The target is NADH-quinone oxidoreductase subunit F from Bacillota.

Target sequence, possibly a single domain: MIAIEVCVGSSCFLRGAEAVIRILQELVERHGVKAEVTLRGSFCMESCTQGVTIRIGPHLHRGVFPEQVPALFAREVLSELAGGGGEGGR

Starting antibody Fv, numbered sequentially along each of VH and VL: VH: EVQLQESGPGLAKPSQTLSLTCSVTGSSITSDFWNWIRKFPGNKLEYMGYISGDGSTLYNPSLKSQISITRDTSKNHYYLQLNSVTTEDTATYYCARLESTSTNFDVWGTGTTVTVSS VL: DIVLTQSPASLPVSLGQRATISCRASKSVSILYLNFLHWYQQKPGQPPKPLIYLGSKLQSGVPARFSGSGSGTDFTLNIHPVEEEDAATYYCQHSYNDRMTFGGGTKLEIK

All structures and binding outcomes described here come from computation, and none has been measured.

## Variant 1

Problem: VL L32Y/L54F makes two leucines aromatic. VL L32 in CDR-L1 rests against target I21, L39 and R40, and VL L54 in CDR-L2 against target F43. How do the rings fare?

Solution: The modelled interface deteriorates sharply, and the starting design remains the template, the best design so far. No reliable pose emerges, so contacts cannot explain the loss.

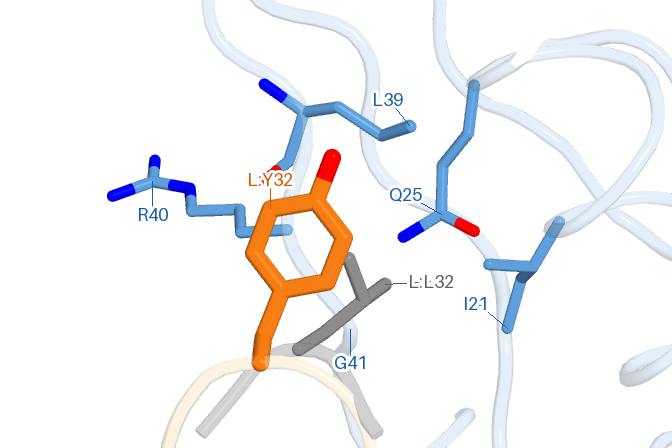
VL L32Y is laid onto the template's pose near target I21, L39 and R40, with the old side chain gray, the new one orange and target residues blue. Dashes in these pictures mark polar contacts in a single prediction; the discussion ignores those that don't recur across predictions.

## Variant 2

Problem: VH F33Y/D54G adds a hydroxyl to the CDR-H1 ring lying against target S10, S11 and L14, and removes the CDR-H2 carboxylate paired with target R15. What follows?

Solution: Predicted affinity falls. VH Y33 keeps the same partners, but VH G54 has no lasting contact. The missing salt bridge is the likelier cause.

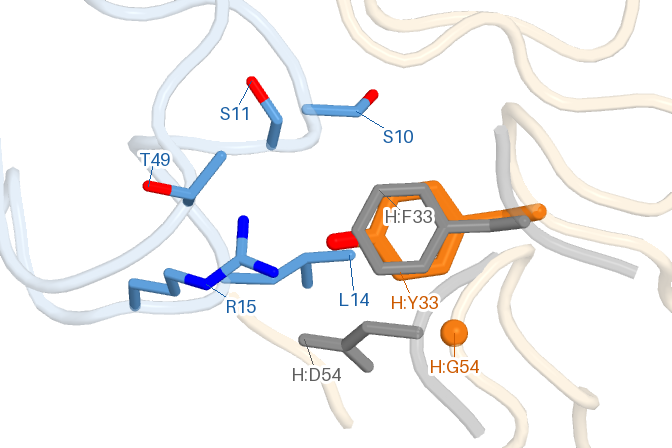
VH F33Y/D54G is shown with target S10, S11, L14 and R15.

## Variant 3

Problem: VH L98P puts proline at a CDR-H3 position touching target S10. VL L32M places a more flexible chain where leucine meets target I21, L39 and R40. Which way does the prediction move?

Solution: The variant comes out far behind and cannot be placed with confidence. Proline may distort CDR-H3, though no contacts are available to support that idea.

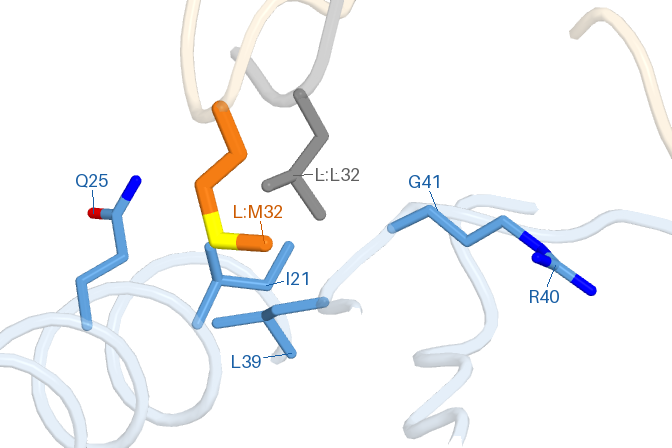
VL L32M appears beside target I21, L39 and R40.

## Variant 4

Problem: VH L98T/T101F/T103W changes CDR-H3 residues that touch target S10, C44 and F43, respectively. VL L54F enlarges another neighbor of target F43. What is the combined effect?

Solution: Predicted affinity falls steeply, and the binding geometry is uncertain. The new rings may crowd each other, or the loop may need its leucine.

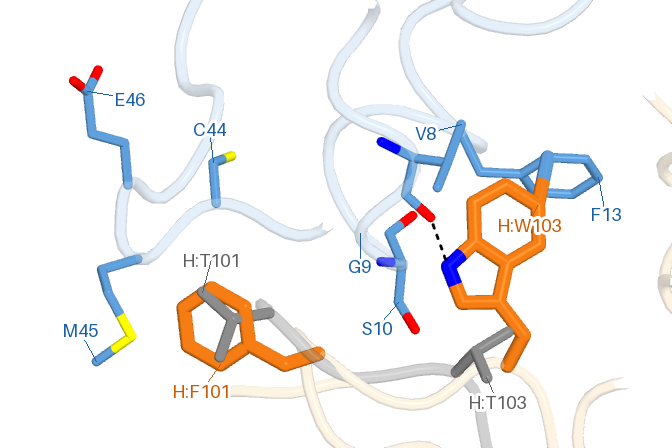
VH T101F/T103W is shown near target G9, S10, C44 and M45.

## Variant 5

Problem: In CDR-L1, VL L32M/F36I replaces the leucine against target I21, L39 and R40 and the ring against target V8 and F13. How do these hydrophobic exchanges compare with the template?

Solution: The modelled interface deteriorates. VL M32 keeps the leucine's partners, while VL I36 loses steady contact. Also gone are the VH D54 salt bridge to target R15 and the hydrogen bonds from VH E99 to target S10 and VL Y96 to target E18. The ring probably helps seat the whole Fv.

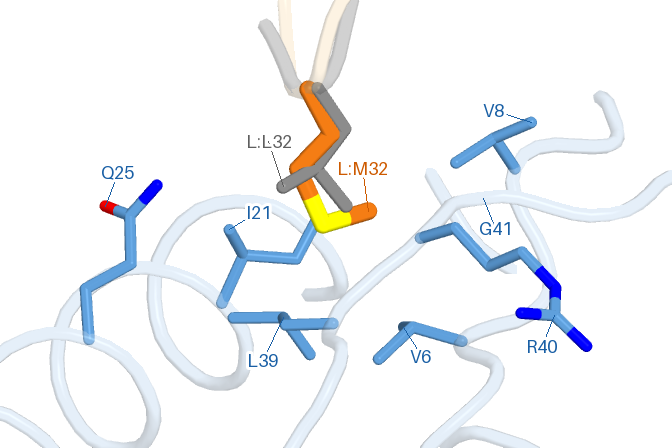
VL L32M is drawn among target I21, Q25, L39 and R40.

## Variant 6

Problem: VL L34F/Y96F enlarges a CDR-L1 leucine touching target V8, G41 and F43, and strips the hydroxyl from a CDR-L3 tyrosine hydrogen-bonded to target E18 and R22. What does this trade do?

Solution: Predicted affinity rises, and this becomes the template. VL F34 keeps the same neighbors, and VL F96 rests on target E18 without the hydrogen bonds. VL I31 gains contact with target R22, while VH S100 loses a hydrogen bond to target S11. Fuller nonpolar packing plausibly outweighs the polar losses, though neither mutation is tested alone.

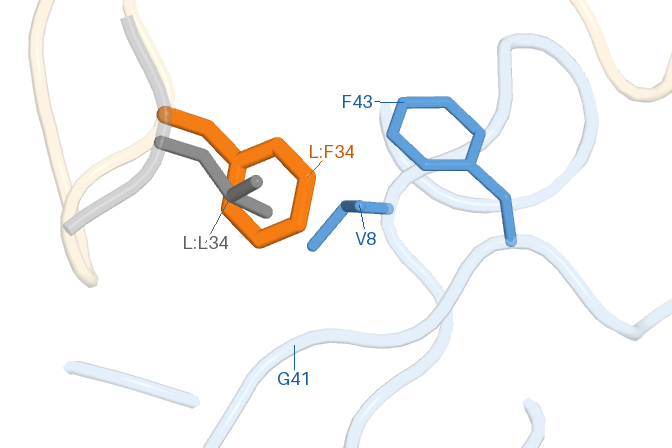
VL L34F is shown with target V8, G41 and F43.

## Variant 7

Problem: VH F33R/L98F puts a positive charge in place of the ring touching target S10, S11, L14 and R15, and a ring in place of the leucine against target S10. How does the interface respond?

Solution: It deteriorates greatly in the model, leaving no trustworthy pose. Repulsion between the new arginine and target R15 is one possible reason.

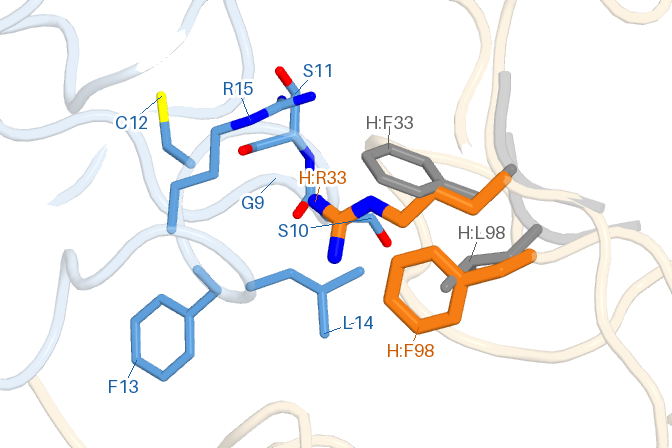
VH F33R/L98F is laid onto the template's pose beside target S10, S11, L14 and R15.

## Variant 8

Problem: VH S102G removes the side chain of a CDR-H3 residue whose backbone bonds to target S10. VL Y33E makes an acid of a CDR-L1 tyrosine with no stable target contact. What happens?

Solution: The variant comes out ahead in the prediction, and both mutations are carried forward. VH G102 keeps the backbone bonds, and VL E33 just brushes target R40 and G41. Glycine may ease the loop's turn, or glutamate may attract the arginine; the contacts do not settle it.

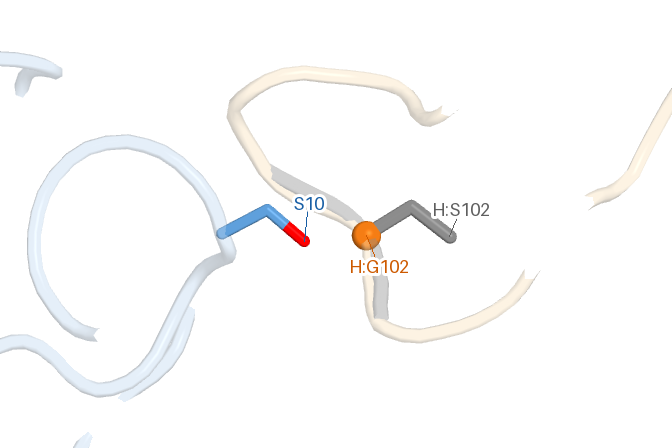
VH S102G appears next to target S10.

## Variant 9

Problem: VH S100E/T101S alters adjacent CDR-H3 residues. The serine bonds backbone to backbone with target S10 and S11, and the threonine grazes target G9, S10 and F43. Where does this leave predicted affinity?

Solution: It is about level, so the template stays. VH E100 keeps the backbone bonds and adds packing against target S11, while VH S101 remains peripheral. The extra contact seems to count for little here.

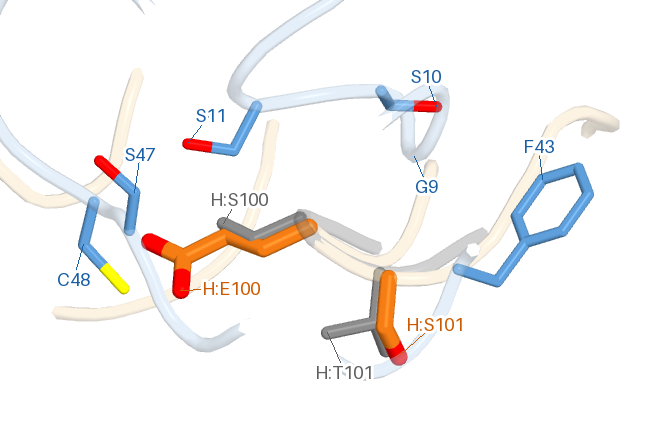
VH S100E/T101S is shown with target G9, S10, S11 and F43.

## Variant 10

Problem: VH L98P/S100L puts proline in place of the leucine against target S10, and leucine in place of the serine whose backbone pairs with target S10 and S11. How does the loop respond?

Solution: The modelled interface deteriorates severely. VH P98 still touches target S10, but VH L100 and G102 lose their backbone bonds, and VH F33 parts from target S10. New packing by VH T103 on target S10 and VL M100 on target L14 does not compensate. CDR-H3 has probably slipped out of alignment.

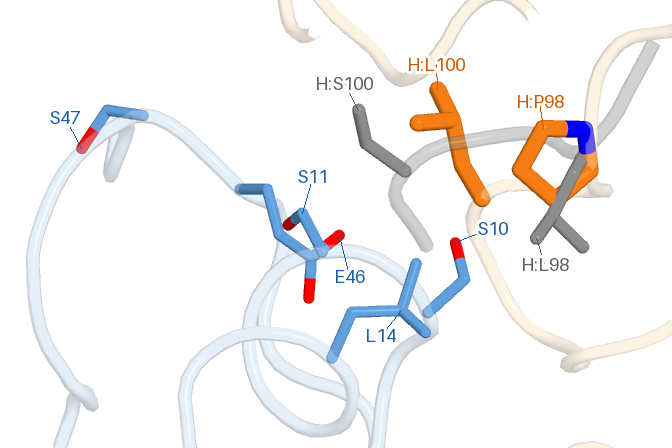
VH L98P/S100L is drawn near target S10, S11, L14 and S47.

## Variant 11

Problem: VH L98F adds a ring where leucine meets target S10, and VL F36I removes the ring against target V8 and F13. What is the net result?

Solution: The variant comes out behind in the prediction. VH F98 reaches target S10, S11 and L14, while VL I36 holds only target F13. Despite new hydrogen bonds to target S10, VH F33 loses target S10 and L14, and the VH D54 salt bridge breaks. The added ring may displace its neighbor as the VL side loosens.

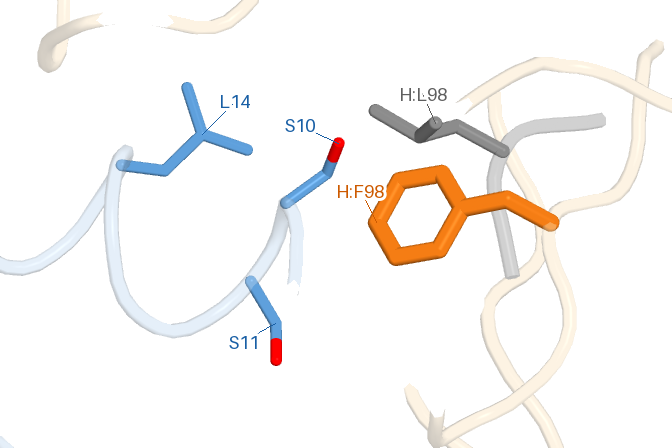
VH L98F is shown against target S10, S11 and L14.

## Variant 12

Problem: VH F33V/S52Q shrinks the residue covering target S10, S11 and L14, and lengthens a CDR-H2 serine that hardly reaches target R15. How does the pair fare?

Solution: Predicted affinity is essentially unchanged, and the template is kept. VH V33 retains only target L14, which VL M100 now also touches. VH Q52 hydrogen-bonds to target S11 and R15, perhaps offsetting the lost packing.

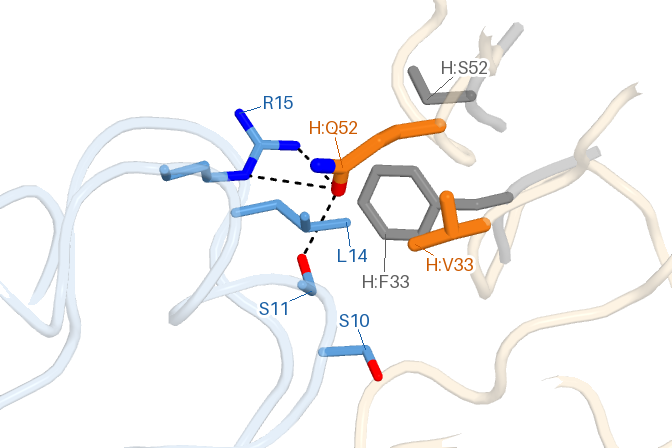
VH F33V/S52Q appears with target S10, S11, L14 and R15.

## Variant 13

Problem: VH S100T/T101I adds a methyl to the serine backbone-bonded to target S10 and S11, and makes the threonine skimming target G9, S10 and F43 nonpolar. What does the model give?

Solution: Predicted affinity falls a long way. VH T100 keeps the backbone bonds and leans on target S11, while VH I101 only grazes target G9, F43 and M45. These contacts do not explain so large a loss.

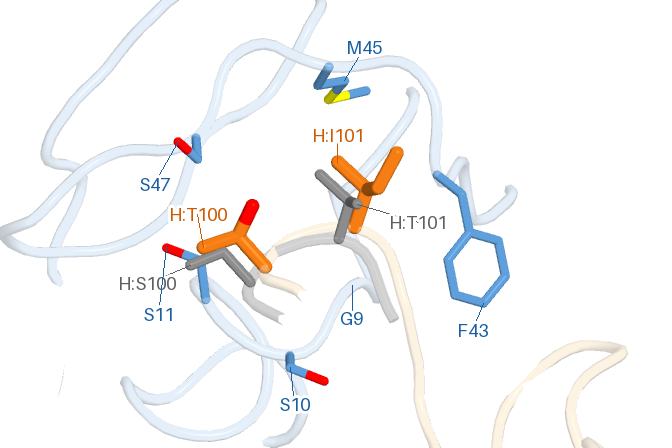
VH S100T/T101I is shown near target S10, S11, F43 and M45.

## Variant 14

Problem: VH E99G changes a CDR-H3 residue with a backbone hydrogen bond to target S10. VL F36V shortens the side chain against target V8 and F13. What comes of these smaller residues?

Solution: The variant lands far behind in the prediction. VH G99 loses steady contact, and VL V36 keeps only target F13. VH F33 trades target S10 and L14 for T49, and VH D54 trades target R15 for Q50. This suggests that the Fv shifts across the surface, and either mutation could be responsible.

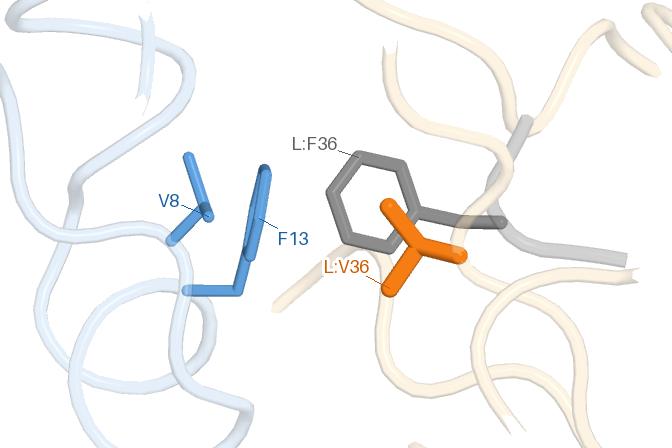
VL F36V is drawn beside target V8 and F13.

## Variant 15

Problem: VH F33I/S100E/T101S accompanies VL R99V. VH F33 covers target S10, S11 and L14, VH S100 pairs with the backbone of target S10 and S11, and VH T101 brushes target G9, S10 and F43. VL R99 in CDR-L3 has no regular target partner. How does the combination compare?

Solution: The modelled interface improves, giving a new template. VH I33 touches target S10 and L14. VH E100 keeps the backbone bonds, rests on target S11 and hydrogen-bonds to target S47. VH S101 stays peripheral, and VL V99 makes no lasting contact. Since VH S100E/T101S was neutral in variant 9, the gain probably depends on VH F33I, VL R99V or both.

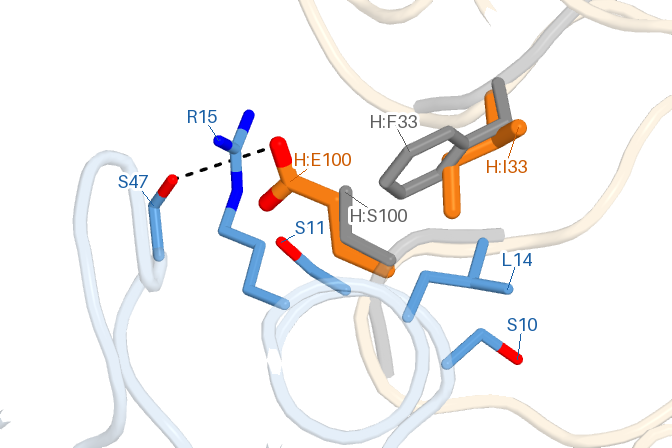
VH F33I/S100E is shown with target S10, S11, L14 and S47.

## Variant 16

Problem: VH S101F puts a ring where serine grazes target G9, S10 and F43. VL F96Q puts an amide where a ring lies against target F13 and E18. Which way does the balance tip?

Solution: Predicted affinity falls. VH F101 settles against target F43, M45 and S47, but VL Q96 only skims target F13, E18 and R22, and VL I31 loses target R22. Packing on these helical residues may matter more than the contacts gained.

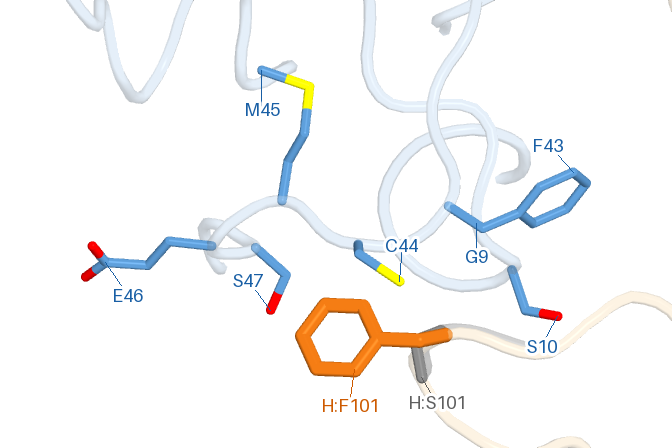
VH S101F appears near target F43, M45 and S47.

## Variant 17

Problem: VH T103Y enlarges a CDR-H3 residue that touches target F43 and has a backbone hydrogen bond to target S10. VL F36T makes the residue against target V8 and F13 small and polar. What results?

Solution: The modelled interface deteriorates sharply. VH Y103 keeps those contacts and adds target G9, but VL T36 loses target V8. VH E100 gives up its backbone pairing with target S10 and S11 for other contacts. Loss of the VL ring is again a likely contributor, though the tyrosine may also push CDR-H3 aside.

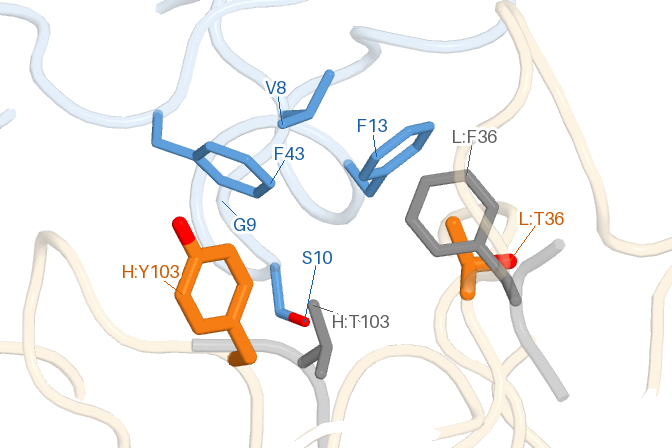
VH T103Y and VL F36T are shown with target V8, S10, F13 and F43.

## What the predictions favor

The best design is variant 15, far ahead of the start in the prediction, with a moderately confident interface. It carries VH F33I/S100E/T101S/S102G and VL Y33E/L34F/Y96F/R99V.

Final sequence: VH: EVQLQESGPGLAKPSQTLSLTCSVTGSSITSDIWNWIRKFPGNKLEYMGYISGDGSTLYNPSLKSQISITRDTSKNHYYLQLNSVTTEDTATYYCARLEESGTNFDVWGTGTTVTVSS VL: DIVLTQSPASLPVSLGQRATISCRASKSVSILEFNFLHWYQQKPGQPPKPLIYLGSKLQSGVPARFSGSGSGTDFTLNIHPVEEEDAATYYCQHSFNDVMTFGGGTKLEIK

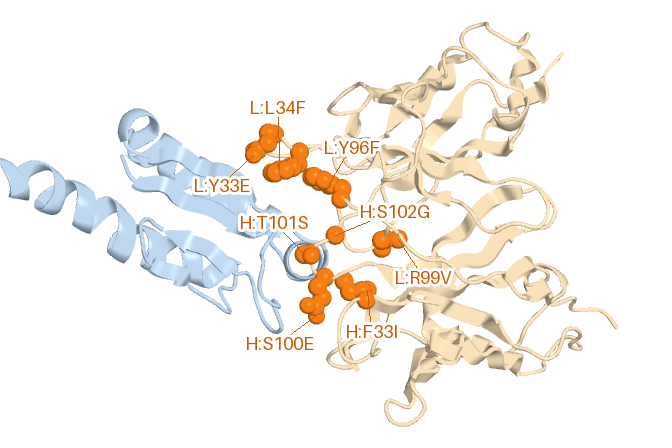
The final complex shows the target in pale blue and the binder in pale orange, with side chains that differ from the start as orange spheres.

The predictions favor a CDR-H3 whose backbone pairs with target S10 and S11. Serine or glutamate at VH 100 and serine or glycine at VH 102 support this, alongside VH L98, E99 and T103 and a small polar residue at VH 101. Nearby, a nonpolar residue at VH 33 joins VH Y50 over target L14, and VH D54 supplies an acid for target R15.

On the VL side, they favor nonpolar packing: VL F34 and F36 over the patch formed by target V8, F13 and F43, VL I31 and L32 around target I21, VL L54 on target F43, and VL F96 against target F13 and E18.

They disfavor replacing VH L98, shrinking VL F36, placing bulky nonpolar residues at VH 101, and losing the salt bridge or the backbone pairing. Each of these occurs alongside other changes, so the warnings rest on recurring patterns rather than isolated tests.